Scientist: The target is a eukaryotic serine/threonine-protein phosphatase, and the binder is a 64-residue minibinder.

Target: MGSAREILVEESNVQRVDSPVTVCGDIHGQFYDLKELFRVGGDVPETNYLFMGDFVDRGFYSVETFLLLLALKVRYPDRITLIRGNHESRQITQVYGFYDECLRKYGSVTVWRYCTEIFDYLSLSAIIDGKIFCVHGGLSPSIQTLDQIRTIDRKQEVPHDGPMCDLLWSDPEDTTGWGVSPRGAGYLFGSDVVAQFNAANDIDMICRAHQLVMEGYKWHFNETVLTVWSAPNYCYRCGNVAAILELDEHLQKDFIIFEAAPQETRGIPSKKPVADYFL

Starting design: MLDEAEEIALLFRALFGITEDEAEELKKEMEEHRKKNPEETKEYKKEYREFSEDFKTILEILKQ

Computed backbone of the complex, before any changes:
Amino acid sequence: MGSAREILVEESNVQRVDSPVTVCGDIHGQFYDLKELFRVGGDVPETNYLFMGDFVDRGFYSVETFLLLLALKVRYPDRITLIRGNHESRQITQVYGFYDECLRKYGSVTVWRYCTEIFDYLSLSAIIDGKIFCVHGGLSPSIQTLDQIRTIDRKQEVPHDGPMCDLLWSDPEDTTGWGVSPRGAGYLFGSDVVAQFNAANDIDMICRAHQLVMEGYKWHFNETVLTVWSAPNYCYRCGNVAAILELDEHLQKDFIIFEAAPQETRGIPSKKPVADYFL
Amino acid sequence: MLDEAEEIALLFRALFGITEDEAEELKKEMEEHRKKNPEETKEYKKEYREFSEDFKTILEILKQ
């Protein structure tokens, strides 16, 4: 059985995924909520999964969360796909909780180093049945075709700007063309940009995560962009529900909504993480 | 009693392909940290017991 790096290095920047598949958004170290996700969505390998990044930071169980997902990937490489979020970054994890979690639990940077080295090998995006493009954040003004994504050298820390950064950081917005992102990374992209991208690549829609949605999921641009959010009661304070998207063999969609697991808050500090929805 | 440091070290060997010496060093680091921080370790061990069965199951599957 190969290690995680040996498996991930062979995967594409645009990883092919076959339906049926269940698509999941941000998890953010909420390990017991991830267990609830598997309870409502089914276990690996019986259910095929695509996780769209942001496994770590904010929640207090980022190590457990990432190790579980990575172990499932190593054991069942054809039944789970992991793509990179903006939080799978050495720079971001030093600010938003994962680094501090590793020091608090294990006393050194060793666990953090092993985990963050793997981040560079995660695929940047996925394509389901050639028709649904999945990416953590969104689009880039430097990318018009899926082949351009395939040319990126992903095996690096997330850059501060450029096409790789944009894929992980961008958001949809009701605007024409491209806008300056309040996040300080990536872009705001409008419905016209999405229509051009989808036509050029012969795809039907974009599925992404990255933005907290109180209802668990949100459609944009007349159902051509979908946001999926899979961390309920985000940061232990937001009170939101979570969703996962089930896609059957014909790409028909069914959303499963779930709520926070009681175990998630047992034993955590009373001071909860900051819910900065721009990061 | 299950030892979280041992389980994490075994899991890291399987997931990251680290050597036996590297895994043993990680285990020692975790054990020394737990000696220096007994109150924090007590709280973490309570939580670890609840999810450690999942890691044991994954370790067994990874070894097949």

How does the binder sit?

Colleague: The structures and binding effects here are model predictions, not experimental findings. The binder's first helix lays Phe12, Leu15 and Phe16 on a hydrophobic patch around target Leu67 and Tyr114. Its second runs along target Arg104 to Thr110, its third touches target Arg104 and Lys105, and its fourth stretches from target Lys35 to Arg75.

Scientist: The first step is H33F. Binder His33 rests against target Arg104, Tyr106 and Gly107, hydrogen-bonding to the Arg104 backbone. Does the substitution tend to improve or spoil binding?

Colleague: It is predicted to improve it, so H33F becomes the running best. Phe33 keeps Tyr106 and Gly107 without the hydrogen bond, while binder Arg34 gains one to the target's Lys105 backbone. A nonpolar ring may suit this surface better.

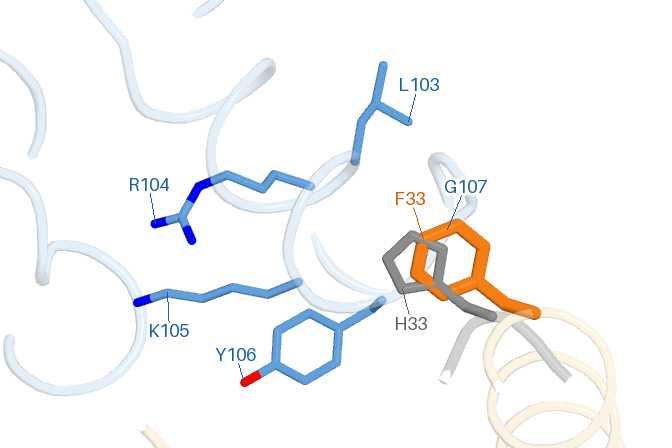
H33F beside target Arg104, Tyr106 and Gly107, with the old side chain gray, the new one orange and the target's residues blue. In every panel, a dashed line is a polar contact in that particular model; only those that persist from model to model count as bonds in the text.

Scientist: Binder Phe16 lies against target Leu67, Leu70, Tyr114, Cys115 and Ile118. How does predicted affinity change with F16Y?

Colleague: It holds steady, and Phe16 stays. The tyrosine leaves both leucines and Cys115, reaches target Arg5 and hydrogen-bonds to target Glu117. The polar gain may offset the lost hydrophobic packing.

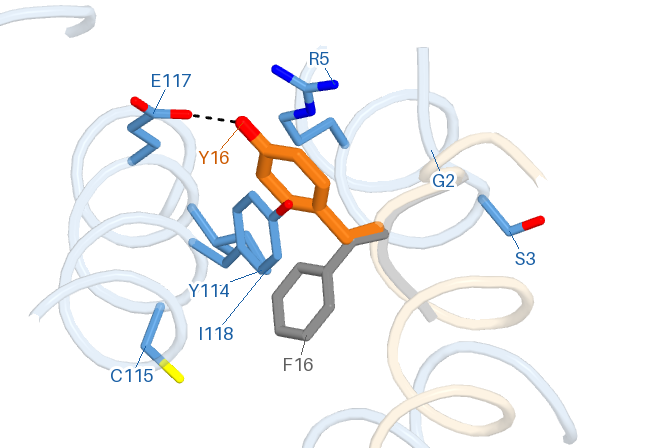
F16Y with target Arg5, Tyr114, Glu117 and Ile118.

Scientist: F16M replaces that same ring. Does this variant lose affinity?

Colleague: No, predicted affinity is preserved, and the running best stands. Methionine keeps Phe16's partners except Leu67, suggesting that a flexible hydrophobic chain can stand in for the ring.

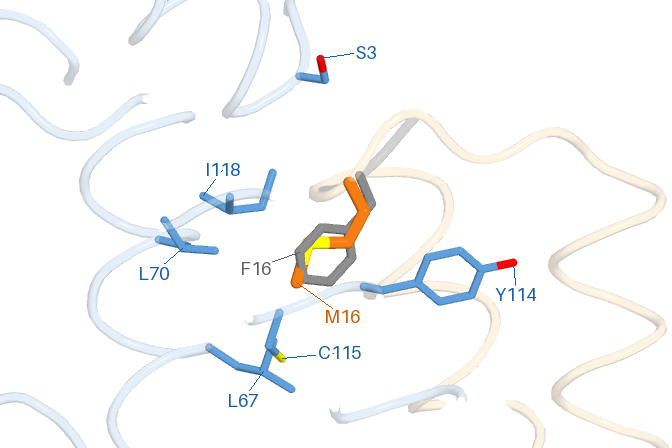
F16M among target Leu67, Leu70, Tyr114, Cys115 and Ile118.

Scientist: Binder Leu26 touches target Thr110. With L26R, is binding stronger or weaker?

Colleague: Far weaker in the prediction, so Leu26 stays. Arginine still touches Thr110 and reaches target Tyr114, but binder Glu29 loses its hydrogen bonds to target Ser108 and Thr110. The long, charged side chain probably disrupts that neighboring arrangement.

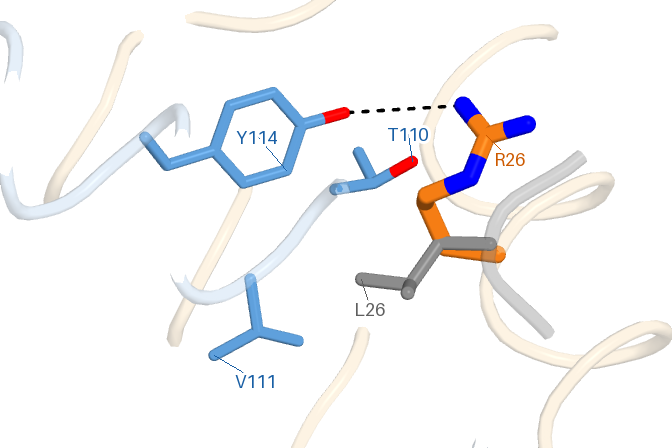
L26R near target Thr110, Val111 and Tyr114.

Scientist: E29A replaces the binder glutamate that bonds to target Ser108 and Thr110. Does it make a weaker binder?

Colleague: Yes, a weaker one is predicted, and Glu29 stays. Alanine only grazes Ser108 and has no side-chain group to accept hydrogen bonds, which likely explains the loss.

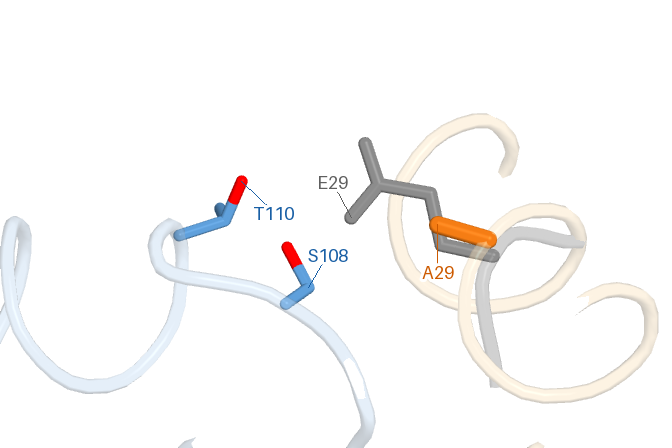
E29A beside target Ser108 and Thr110.

Scientist: Next is I8L+Y48H+T57E. Binder Ile8 touches target Tyr106, while binder Tyr48 and Thr57 have no lasting target contact. What's the likely effect?

Colleague: A predicted gain in binding, and all three are carried forward. Leu8 keeps Tyr106, His48 brushes target Tyr61 and Gly267, and Glu57 forms a salt bridge with target Lys35. That charge pair plausibly helps, though binder Asp54 also nears the like-charged target Glu64. No substitution can be credited alone.

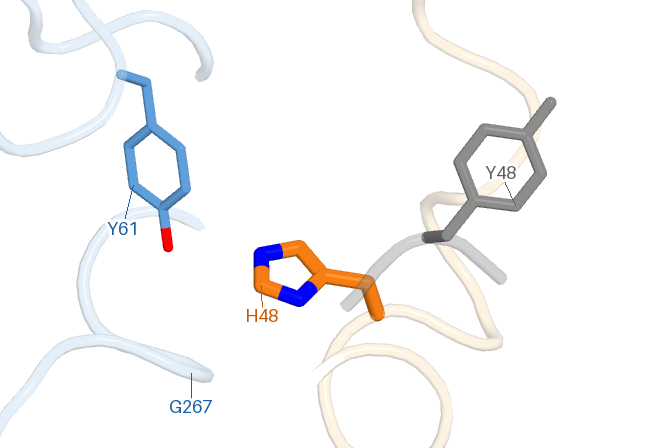
Y48H near target Tyr61 and Gly267, with the old binder laid onto the new pose.

Scientist: In the running best, binder Ile18 touches target Tyr114, binder Glu47 touches target Gly267, and binder Ile61 lies on target Ala71, Leu72 and Arg75. Does I18E+E47Y+I61A improve or spoil binding?

Colleague: It is predicted to spoil it badly, so none is kept. Glu18 still meets Tyr114 and Tyr47 adds target Tyr61, but Ala61 has just a backbone hydrogen bond to Arg75. Binder Leu15 also loses target Leu67. Lost hydrophobic packing or the new charge beside Tyr114 could be responsible, but this step cannot separate them.

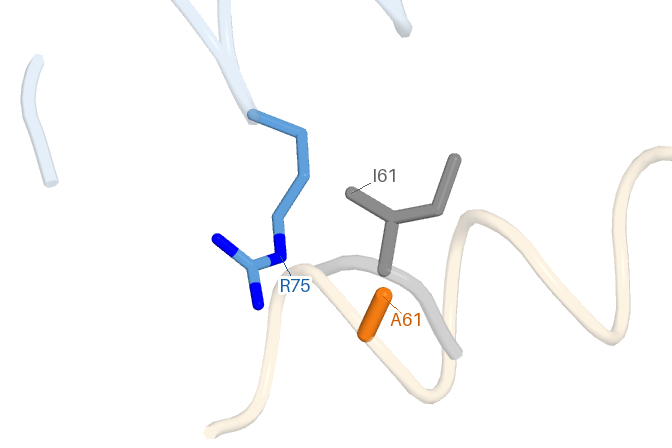
I61A beside target Arg75, with the old binder laid onto the new pose.

Scientist: Binder Lys46 has no persistent contact with the target. What happens to predicted affinity with K46P?

Colleague: It stays level, and Lys46 remains. Proline makes no lasting contact either. It often disrupts helices, but seems tolerated at this spot in the third.

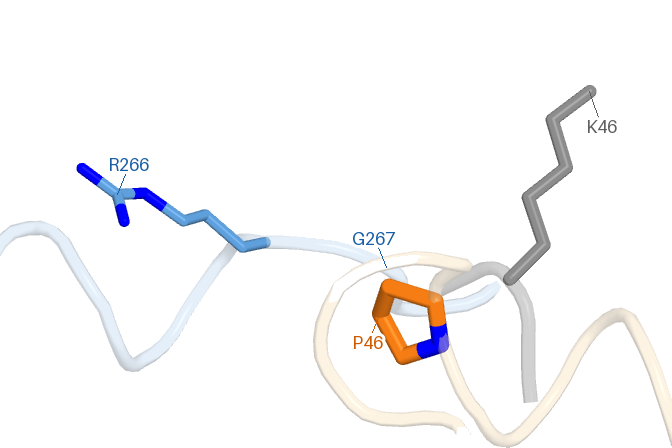
K46P with target Arg266 and Gly267.

Scientist: Binder Phe55 sits against target Val63, Glu64 and Leu67. Does the F55L variant lose affinity?

Colleague: No, computed affinity is maintained, and Phe55 stays. Leucine scarcely reaches Leu67, but binder Leu11 now contacts that residue, perhaps compensating.

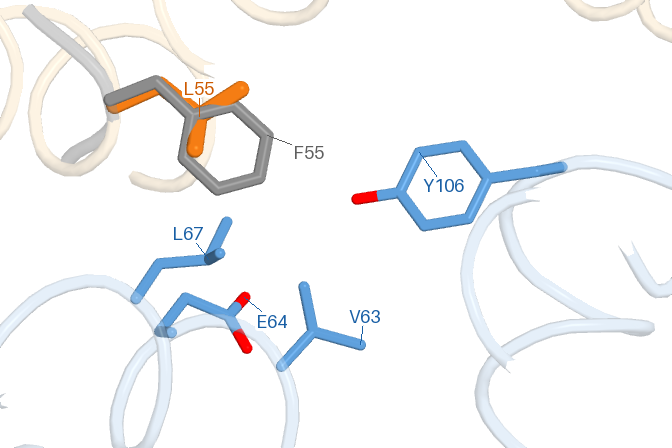
F55L near target Val63, Glu64, Leu67 and Tyr106.

Scientist: Binder Met30 leans on target Tyr106. Which word fits M30I's binding, stronger or weaker?

Colleague: Stronger, as modelled, and it joins the running best. Ile30 touches the same tyrosine, and binder Glu47 picks up target Pro269. The contacts explain little, though a less flexible side chain may pack at a lower entropic cost.

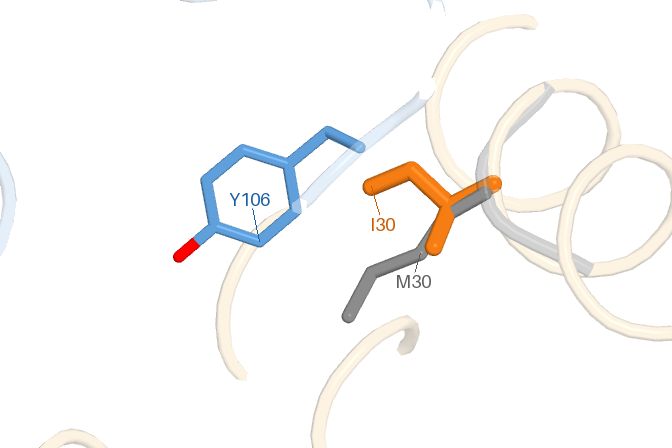
M30I beside target Tyr106.

Scientist: Now R34H+R49G+E50D. Binder Arg34 hydrogen-bonds to the target's Lys105 backbone, while binder loop residues Arg49 and Glu50 have no stable contact at this stage. Is the result a weaker binder?

Colleague: Stronger, in fact, by prediction, and all three are kept. His34 preserves the bond, Gly49 grazes target Arg266, and Asp50 makes a backbone hydrogen bond with it. Binder His48 now touches target Phe60 and hydrogen-bonds to target Tyr61, although binder Phe55 loses target Val63 and Leu67. Glycine's flexibility may help the loop settle, but its share cannot be isolated.

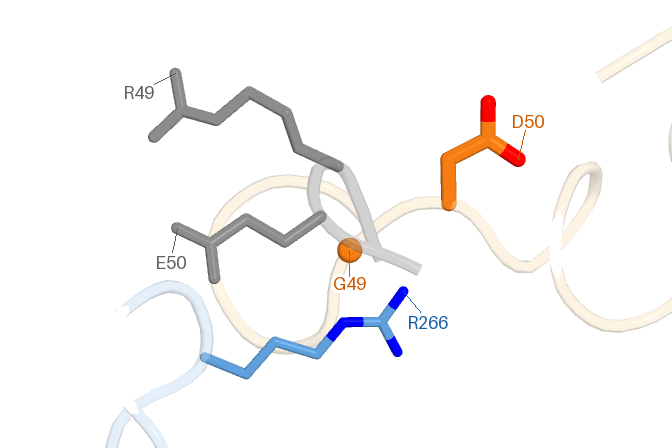
R49G and E50D beside target Arg266.

Scientist: Binder Glu60 makes no regular contact with the target. What's the likely effect of E60D?

Colleague: Likely no real change in predicted binding, so Glu60 stays. Aspartate keeps the charge and also finds no partner. Binder His48 and Phe51 lose contacts with target Arg266, at no apparent cost.

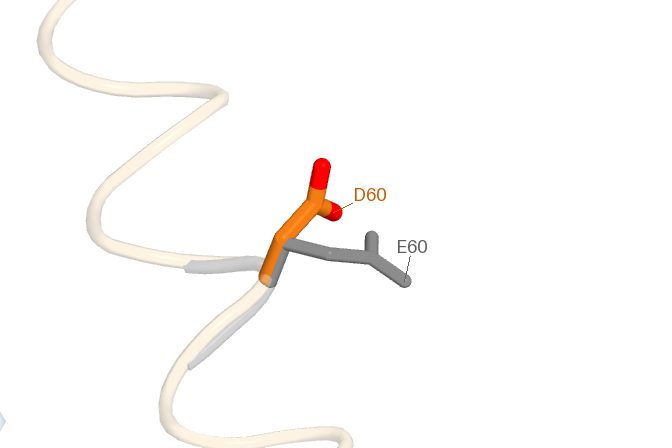
E60D, with no target residue close enough to be drawn.

Scientist: Binder Phe33 now covers target Lys105, Tyr106 and Gly107, binder Phe55 touches target Glu64, and binder Glu57 pairs with target Lys35. Does F33G+F55W+E57S improve or spoil binding?

Colleague: It tends to spoil it in the model, and the running best stands. Trp55 adds target Val63 and Leu67, but Gly33 hardly reaches Tyr106 and Gly107, and Ser57 loses the salt bridge. Backbone hydrogen bonds between the binder and target Arg266 also go. The losses probably outweigh the tryptophan's packing, and glycine may loosen the helix, though no single cause is established.

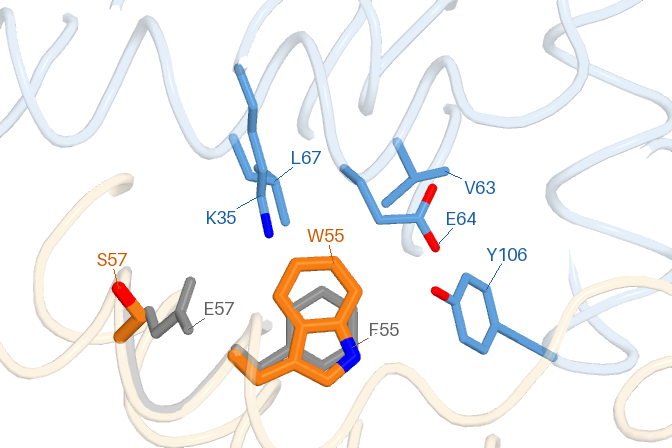
F55W and E57S with target Lys35, Val63, Glu64, Leu67 and Tyr106.

Scientist: Take F55L on the present running best, where binder Phe55 touches only target Glu64. How does predicted affinity respond?

Colleague: It holds steady again, and Phe55 is retained. Leucine only skims target Glu64, Leu67 and Tyr106, while contacts elsewhere reshuffle. Both results suggest the ring is dispensable.

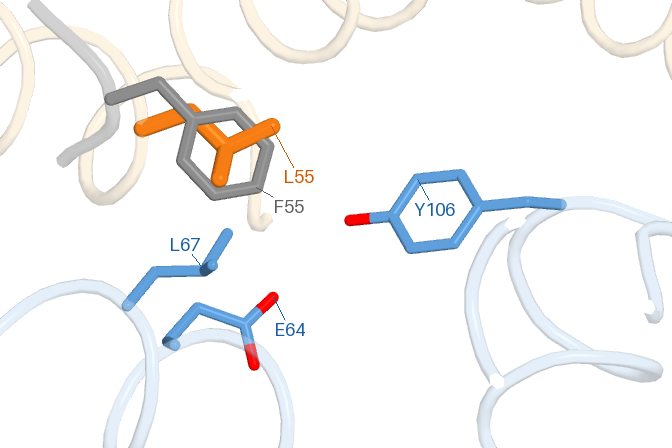
F55L near target Glu64, Leu67 and Tyr106.

Scientist: Binder Phe12 rests on target Leu67, Val111 and Tyr114. Does the F12L variant lose affinity?

Colleague: No, it is expected to keep it, and Phe12 stays. Leu12 retains only Leu67, and binder Glu29 loses its bond to target Thr110. Binder Leu11 comes into contact with Leu67, which may make up some of the difference.

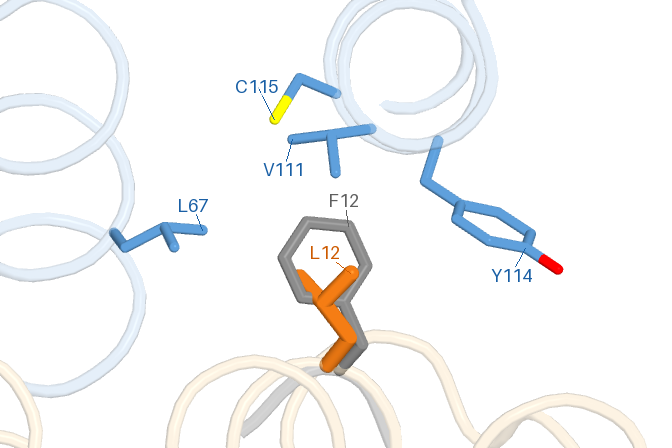
F12L with target Leu67, Val111, Tyr114 and Cys115.

Scientist: Which design is best overall?

Colleague: The one carrying I8L+M30I+H33F+R34H+Y48H+R49G+E50D+T57E. It is predicted to bind far better than the start, with a confidently modelled interface.

Final design: MLDEAEELALLFRALFGITEDEAEELKKEIEEFHKKNPEETKEYKKEHGDFSEDFKEILEILKQ

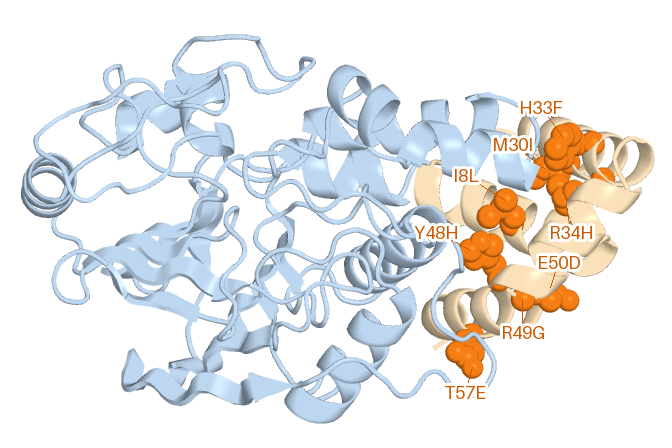
The whole final complex, with the target pale blue, the binder pale orange and side chains that differ from the start as orange spheres.

Scientist: What does this target want from a binder?

Colleague: The predictions favor hydrophobic side chains at binder positions 12, 15, 16, 58, 61 and 62, covering the target surface from Leu67 to Arg75 and around Tyr114. The rings at binder 12, 16 and 55 each appear individually replaceable. Around target Tyr106, the favored binder residues are Ile30 and Phe33, with Leu26 and the hydrogen-bonding Glu29 beside target Thr110.

The best design also sets binder Asp54 and Glu57 against target Lys35, His48 against target Tyr61, and its Gly49–Asp50 loop beside target Arg266, though these were not tested individually.

The predictions argue against arginine at binder 26 and alanine at 29. Glycine at 33, serine at 57, alanine at 61 and glutamate at 18 also deserve caution, though each lowered predicted binding only in combination with other substitutions.